The target is a 3-hydroxyacyl-CoA dehydrogenase family protein from Nisaea.

Target sequence: MPRPGARISLRPPGGKTPASYRPDGKKPVLVDRFTPGYVANRLQAAMTLEITRMLDEGWASAEAIDDSIKYSLALRMATMGALMKADFTGLDMTRRSLSNKMYTPPEVKGYSETLEGLIADGKMGVMNGSGYFDYGNMKPDELFRNRDIGLLKLKAAVETVETETPLGKRVTRRGG

Starting minibinder sequence: MTYLELLELAKKYVGDEEKIYELQMKYYKENFGVDDDDAEFLVEMSGDRGIIYSAVEEYLKEQ

Structure prediction before any mutation:
């Protein structure tokens, strides 16, 4: 078997793929079987590069970064996604943002000084009681359970929003 | 079963993604009382299947 880092298949047999989950199941899914978890994983990889640069260069604390993600990005993404959000802003603004070339992506170094320091200190994550954050006296089972309960509550809330405040067309056709 | 007990059981099936998925589905259905749709959501959204598999394999390398 290949090493996990070299090749990953997360698709369950006869089940849904990680990136293709949708509540209604019948709507067109723009992610096909050749890219099931690929889109989400690729976006996460890009985000991780910038996050570790911010930490390594001291731009923001772990708390500030996660608060920004949770309260400035995730709520909009859960409501609109990134592309519908761009439709609300206006695509000429998206074009201008790309044209300005003001963002320089981080170098792909293959490591993070912040991460290496945490690992050297034994701060390996929830299972160890600390990682980027300190979990105090909360036990791993409690943390995992609370996480999963929270995810279920958010799923229900997103479904309610989609039902009560519908926003989108599925696909824009070109020409006639 | 607890989440830690799930991890211990998963060690027996390192490399068997289908079996680990079955164990996760069973865990969520039994411990949260949810249907298949919600269990599949938790398996997918937690991201733990890949992490569980990788962490168990990495742990075994260090032993």
């Amino acid at each position: 078997m290949p090493r996990p880092g070299a090749r990953i298949s997360l698709r369950p047999p006869g089940g849904k793929t990680p990136a293709s989950y949708r509540p209604d199941g019948k709507k067109p899914v723009l992610v096909d079987r050749f890219t099931p978890g690929y889109v989400a994983n690729r976006l996460q990889a890009a985000m991780t590069l910038e996050i570790t640069r911010m930490l390594d260069e001291g731009w923001a604390s772990a708390e500030a970064i996660d608060d920004s993600i949770k309260y400035s990005l995730a709520l909009r993404m859960a409501t609109m996604g990134a592309l519908m959000k761009a439709d609300f802003t206006g695509l000429d603004m998206t074009r201008r943002s790309l044209s300005n070339k003001m963002y320089t992506p981080p170098e792909v170094k293959g490591y993070s000084e912040t991460l290496e320091g945490l690992i050297a200190d034994g701060k390996m994550g929830v299972m160890n009681g600390s990682g980027y954050f300190d979990y105090g006296n909360m036990k791993p089972d409690e943390l995992f359970r609370n996480r999963d309960i929270g995810l279920l509550k958010l799923k229900a809330a997103v479904e309610t929003v989609e039902t009560e405040t519908p926003l989108g067309k599925r696909v824009t056709r070109r020409g006639g | 079963m607890t989440y830690l007990e799930l991890l211990e059981l998963a060690k027996k099936y390192v490399g068997d993604e289908e079996k680990i998925y079955e164990l996760q589905m069973k865990y969520y259905k039994e411990n949260f009382g949810v249907d298949d749709d919600d269990a599949e959501f938790l398996v997918e959204m937690s991201g733990d299947r890949g992490i569980i598999y990788s962490a168990v394999e990495e742990y075994l390398k260090e032993q």

Nothing here rests on measurement; every structure and every outcome is a computed prediction.

Is D48S+Y53F harmful or helpful to the complex with the target? Neither; it is predicted to be roughly neutral. Both positions lie in the binder's fourth helix. Serine gives up the salt bridge from D48 to target R147, while position 53 has no stable contact with either side chain. The binder shifts, and this salt bridge appears dispensable here. The starting design remains the best design so far.

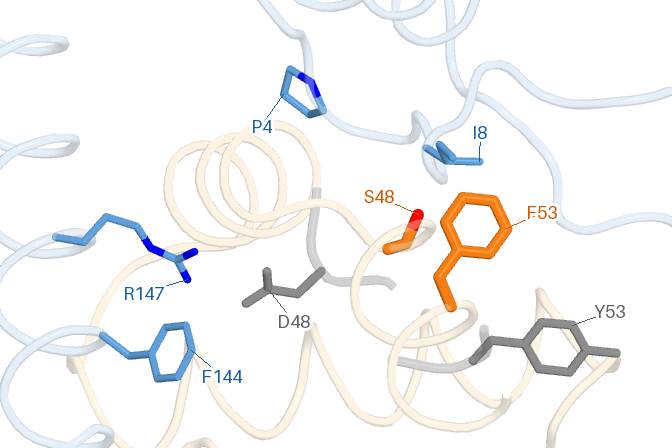
D48S+Y53F is shown with target P4, I8, F144 and R147, with old side chains in gray, new ones in orange and target residues in blue. Throughout, dashed lines are the polar contacts of just the one model drawn; the description keeps to bonds found in a majority of the models.

Does L4I+Y28F+S46R reduce the binder's affinity for the target? Yes, predicted affinity decreases, and the mutant is set aside. Originally, binder L4 rests against target M127 and D141, Y28 hydrogen-bonds to target D148, and S46 grazes target R147, D148 and L151. The mutant cannot be placed reliably, so its contacts are unknown. Losing the hydroxyl of Y28 could matter, but so could either other substitution.

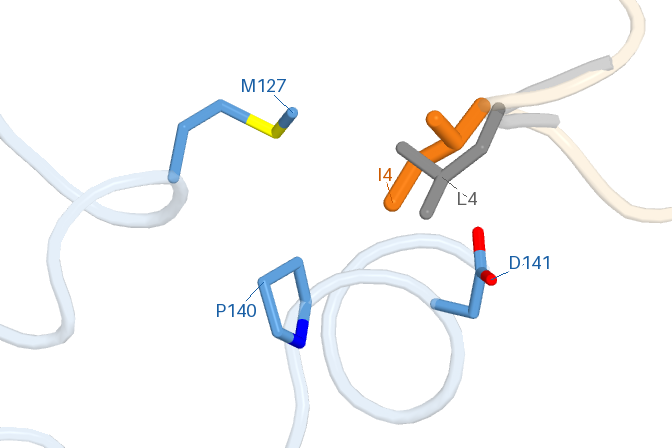
L4I is shown with target M127, P140 and D141.

What does L7V+E17L+E40Q do to affinity for the target? It leaves predicted affinity about unchanged. In the binder's first helix, the smaller valine still reaches target M127, as L7 did. Binder E17 and E40 only brush target L10 and K16, respectively, and their replacements hold no lasting contact in the shifted complex. Little seems to depend on those light touches, and nothing is carried forward.

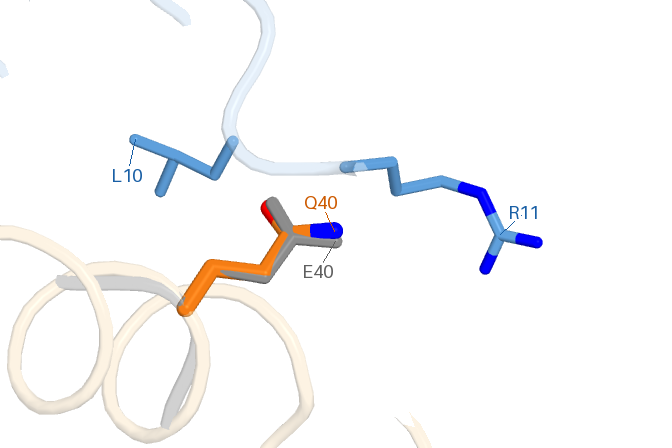
E40Q is shown with target L10 and R11, with the old binder laid onto the new pose.

Is the Y21H+Y28L+E57A mutant a stronger binder than the best design so far? No, it is predicted to be weaker. Binder Y21 lies against target P12, Y28 hydrogen-bonds to target D148, and E57 has no regular partner. The mutant's placement is too uncertain to read. Leucine cannot offer a side-chain hydrogen bond, so this second setback involving position 28 suggests, without isolating it, that target D148 favors a polar partner.

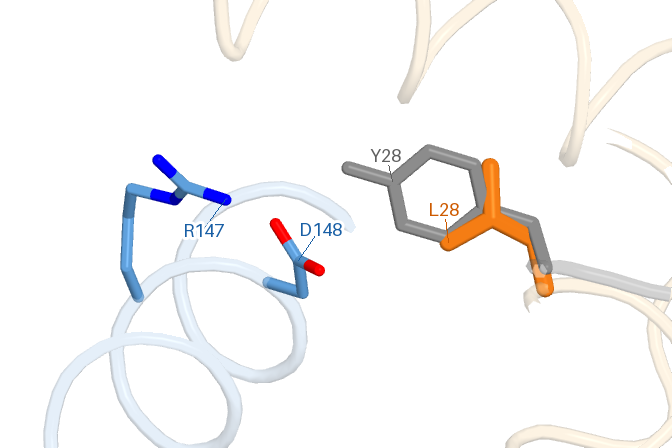
Y28L is shown with target R147 and D148.

True or false: with D48Y+R49Y, the binder no longer binds as well as the best design so far? False; it is predicted to bind about as well. The fourth helix loses its salt bridge to target R147 and trades packing against target L10 for a glancing touch on target G37. As the binder moves, its M45 settles against target L151, which may offset those losses. The starting design stays.

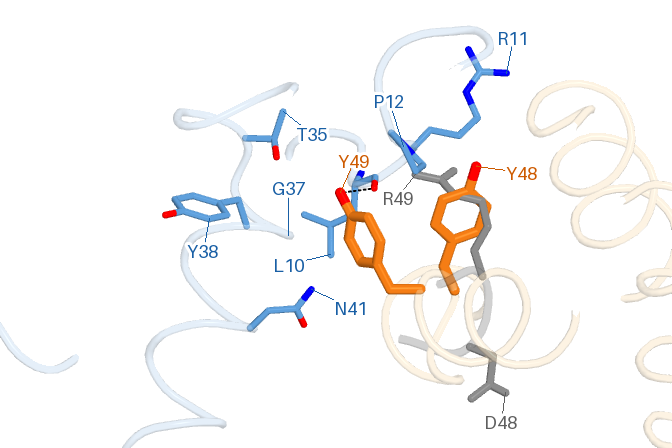
D48Y+R49Y is shown with target residues including L10, G37 and Y38, with the old binder laid onto the new pose.

Is Y3F+Y28R+D37E harmful or helpful to the complex? Helpful, by prediction, and this mutant becomes the best design so far. In the second helix, R28 replaces tyrosine's hydrogen bond to target D148 with a salt bridge, despite the nearby positive charge of target R147. The binder shifts, and its N31 gains a side-chain hydrogen bond to target R145.

Binder F3 keeps the packing against target F144 and the backbone hydrogen bond to target D141. Binder E37 looks less comfortable: it loses the salt bridge to target K155 and approaches the negatively charged target E159. The new pairing at position 28 is a plausible source of the gain, but the three substitutions cannot be separated.

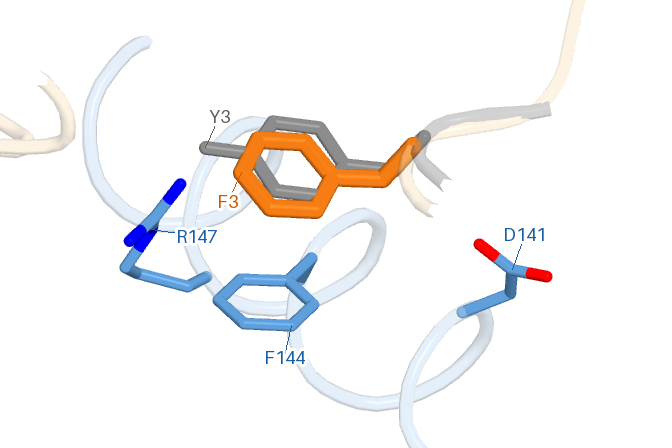
Y3F is shown with target D141, F144 and R147.

Does E18K+Y27V reduce affinity for the target? Yes, computed affinity falls. Both sites are in the binder's second helix, where position 18 has no stable contact with either charge. Y27 skims target R145 and D148, and valine does not. The binder also moves and loses the hydrogen bond from N31 to target R145, so the cost may be partly indirect.

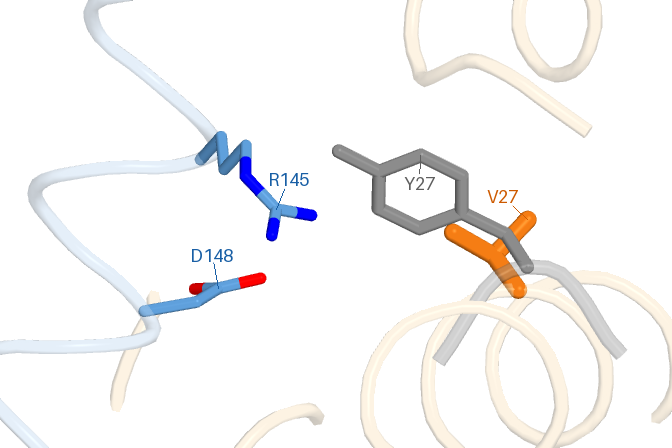
Y27V is shown with target R145 and D148.

What does F41V+Y53H do to affinity for the target? It lowers predicted affinity sharply. In the binder's third helix, F41 spans target L151, L152 and K155, whereas valine reaches only K155. Position 53 loses a faint touch on target I8. In the altered pose, binder L42 leaves target D148, and D38 replaces E37 near the like-charged target E159. Losing the ring's broad cover over two leucines is a likely cause, though Y53H may contribute.

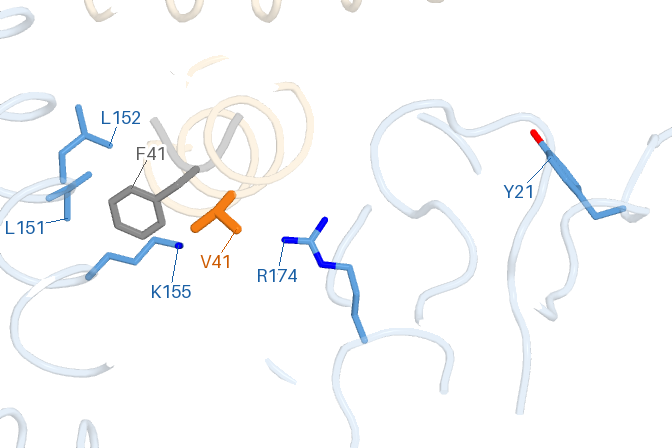
F41V is shown with target residues including L151, L152 and K155.

Is the E17D+R49G mutant a stronger binder than the best design so far? No, the two are predicted to be about equivalent, and it is not kept. Binder R49 lies against target I8 and L10 and hydrogen-bonds to the backbone of I8, which binder E17 also grazes. All of this disappears, as does the bond from binder N31 to target R145. The contacts do not explain why these losses cost so little.

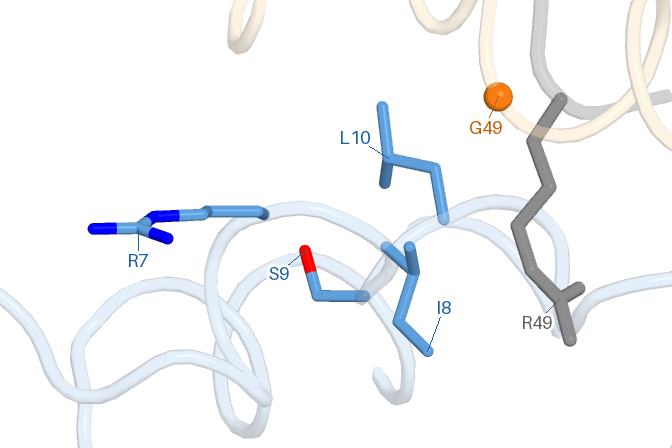
R49G is shown with target R7, I8, S9 and L10.

True or false: with L4M+E37D+D48E, the binder no longer binds as well as the best design so far? True, it is predicted to bind less well. Binder M4 retains leucine's contacts with target M127 and D141, E48 retains the salt bridge to target R147, and D37 escapes target E159. As the binder shifts, S46 gains a backbone hydrogen bond to target R147 and N31 loses its bond to target R145. This mixed exchange offers no clear explanation.

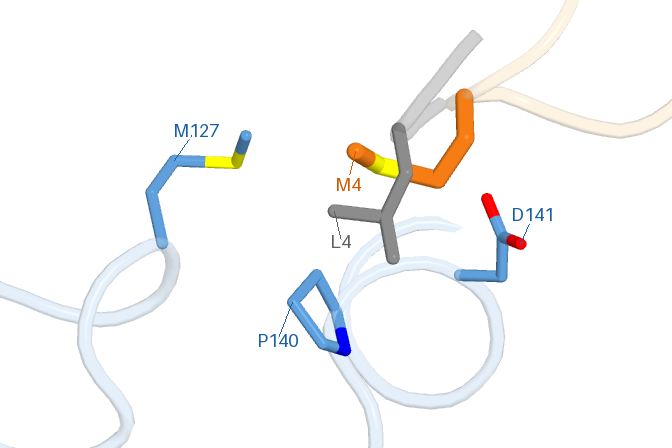
L4M is shown with target M127, P140 and D141.

Is F3Y+N31S harmful or helpful to the complex? Harmful, according to the prediction. Restoring tyrosine at binder position 3 preserves the contacts with target F144 and D141 and adds packing against the latter. Serine at position 31, shorter than asparagine, loses the hydrogen bond to target R145. That loss may contribute, although E17D+R49G tolerates it and the restored hydroxyl could also matter.

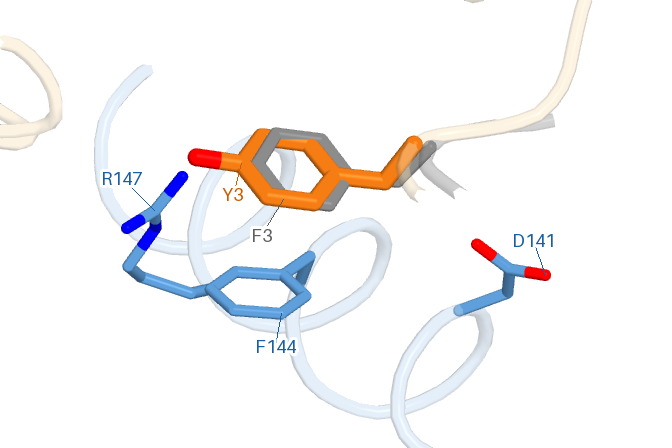
F3Y is shown with target D141, F144 and R147.

Does Q24V+R28H reduce affinity for the target? Yes, predicted affinity drops steeply. In the binder's second helix, Q24 has no persistent partner, while R28 forms the salt bridge to target D148. No dependable arrangement emerges for the mutant. Histidine is shorter than arginine and mostly uncharged at neutral pH, so polarity without enough reach may be insufficient here, though Q24V could share the blame.

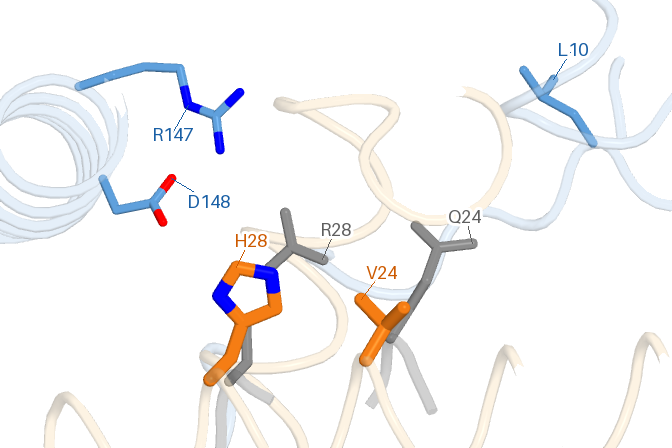
Q24V+R28H is shown with target L10, R147 and D148.

What does E18L+E40L+D48E do to affinity for the target? It lowers the computed affinity. Binder positions 18 and 40 make no sustained contact before or after, so the leucines add hydrophobic surface without finding a partner. E48 keeps the salt bridge to target R147, but the binder moves and N31 lets go of target R145. Both mutants carrying D48E lose ground, although neither isolates it.

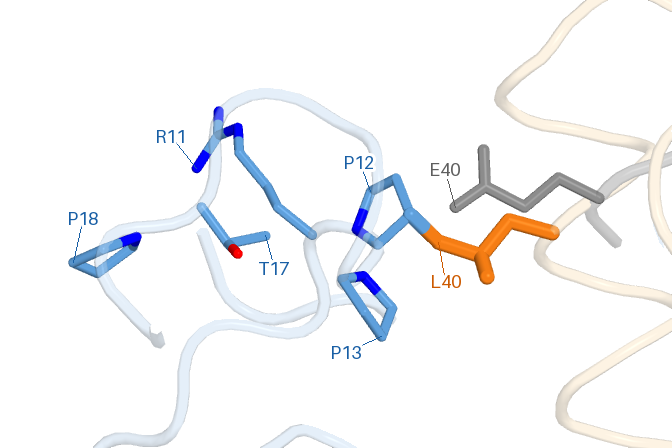
E40L is shown with target R11, P12, P13, T17 and P18.

Is the Y21F+R49I mutant a stronger binder than the best design so far? No, its predicted strength is similar, and it is not adopted. Binder position 21 has no stable contact either way. Isoleucine gives up the hold of R49 on target I8 and L10, while the shifted binder gains a backbone hydrogen bond between N31 and target R145. Again, the contacts of R49 appear expendable.

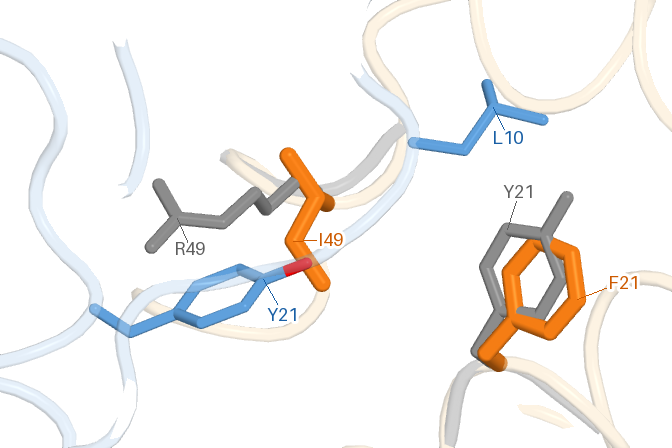
Y21F+R49I is shown with target L10 and Y21, with the old binder laid onto the new pose.

True or false: with L4Y+Y27N+R28L, the binder no longer binds as well as the best design so far? True, weaker binding is predicted. Binder Y4 adds packing against target P140 but loses the backbone hydrogen bond to target D141. N27 lacks the light contacts of Y27, and L28 merely brushes target D148, with no salt bridge. Binder L7 and N31 also part from target M127 and R145, respectively. The added packing probably cannot repay these losses.

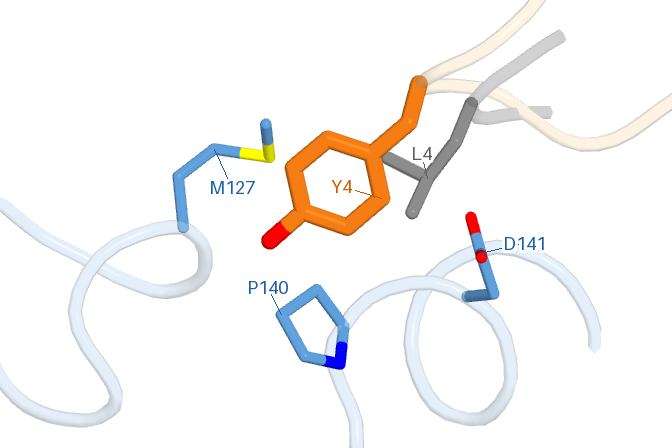
L4Y is shown with target M127, P140 and D141.

Is L4S+I51V harmful or helpful to the complex? It is predicted to be helpful, and both substitutions join the best design so far. Binder S4 gives up leucine's packing against target M127 and D141, but keeps the backbone hydrogen bond to D141 and adds one from its side chain. V51 rests against target F144, as I51 did. The binder shifts, and F3 loses its backbone bond to target D141. A small hydroxyl donor may suit this aspartate better than leucine does, though a better fit at position 51 is also possible.

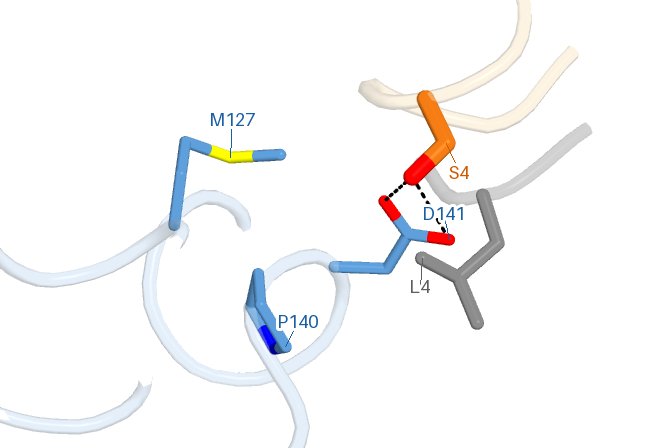
L4S is shown with target M127, P140 and D141.

Does V14P+R49G reduce affinity for the target? No, predicted affinity increases, and both substitutions are carried forward. Binder position 14 lies in a loop, R49 no longer holds the target by this stage, and neither site has a lasting contact before or after. Proline may stiffen the loop and influence the shift in pose, but direct contacts do not explain the gain.

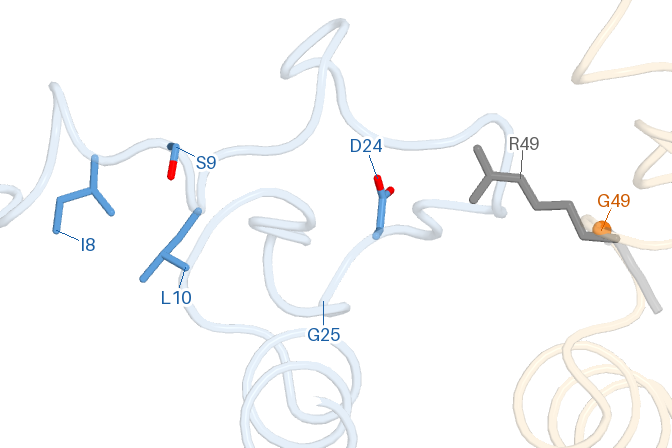
R49G is shown with target I8, S9, L10, D24 and G25.

What does R28V+N31D+S46L do to affinity for the target? It greatly lowers predicted affinity, and the mutant is dropped. Beforehand, binder R28 pairs with target D148, N31 bonds to target R145, and S46 sits lightly by target R147, D148 and L151. The mutant has no trustworthy placement. Valine cannot form the salt bridge and leucine might crowd position 46, but the share of each substitution is unknown.

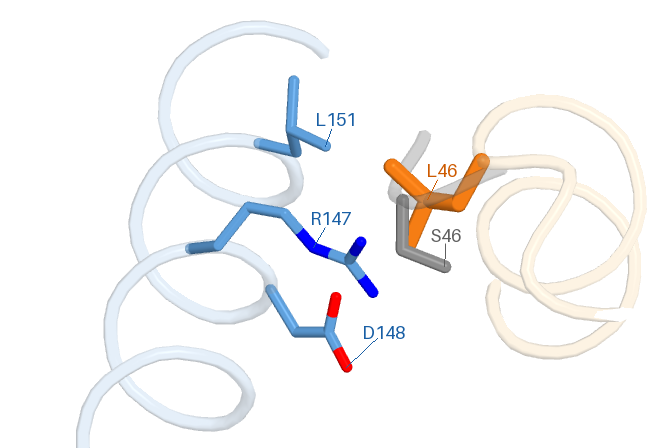
S46L is shown with target R147, D148 and L151.

The best design overall carries Y3F+L4S+V14P+Y28R+D37E+R49G+I51V and is predicted to bind far better than the start, with a confidently modelled interface.

Final sequence: MTFSELLELAKKYPGDEEKIYELQMKYRKENFGVDDEDAEFLVEMSGDGGVIYSAVEEYLKEQ

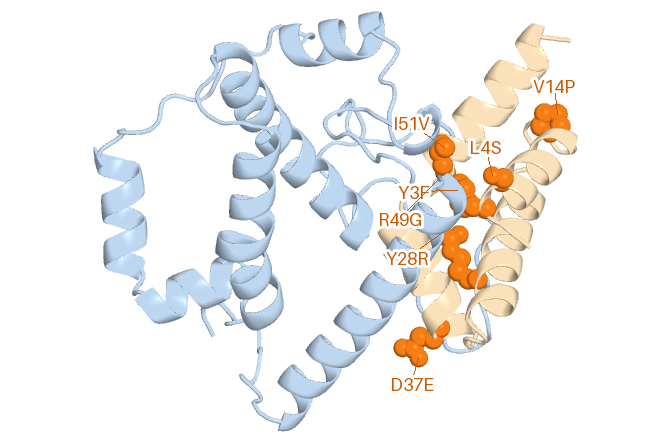
The whole final complex is shown with the target in pale blue, the binder in pale orange and the side chains that differ from the start as orange spheres.

The predictions favor a binder that follows the target's helical surface from D141 to K155. For packing, they favor a large hydrophobic side chain such as binder F41, with F32, V34, L42 and M45 helping to cover target I149, L151 and L152. Binder F3 and V51 meet target F144, and L7 meets target M127.

For polar contacts, they favor a long donor at binder position 28, best of all arginine, facing target D148, along with serine at 4 for target D141 and asparagine at 31 for target R145. Binder D38 pairs with target K155, though it is never varied, while the D48 salt bridge and the R49 contacts appear optional.

The predictions disfavor mutants with hydrophobic residues or histidine at 28, valine at 41, replacements for N31, or glutamate at 48. Because every mutant combines substitutions, each of these preferences remains an inference.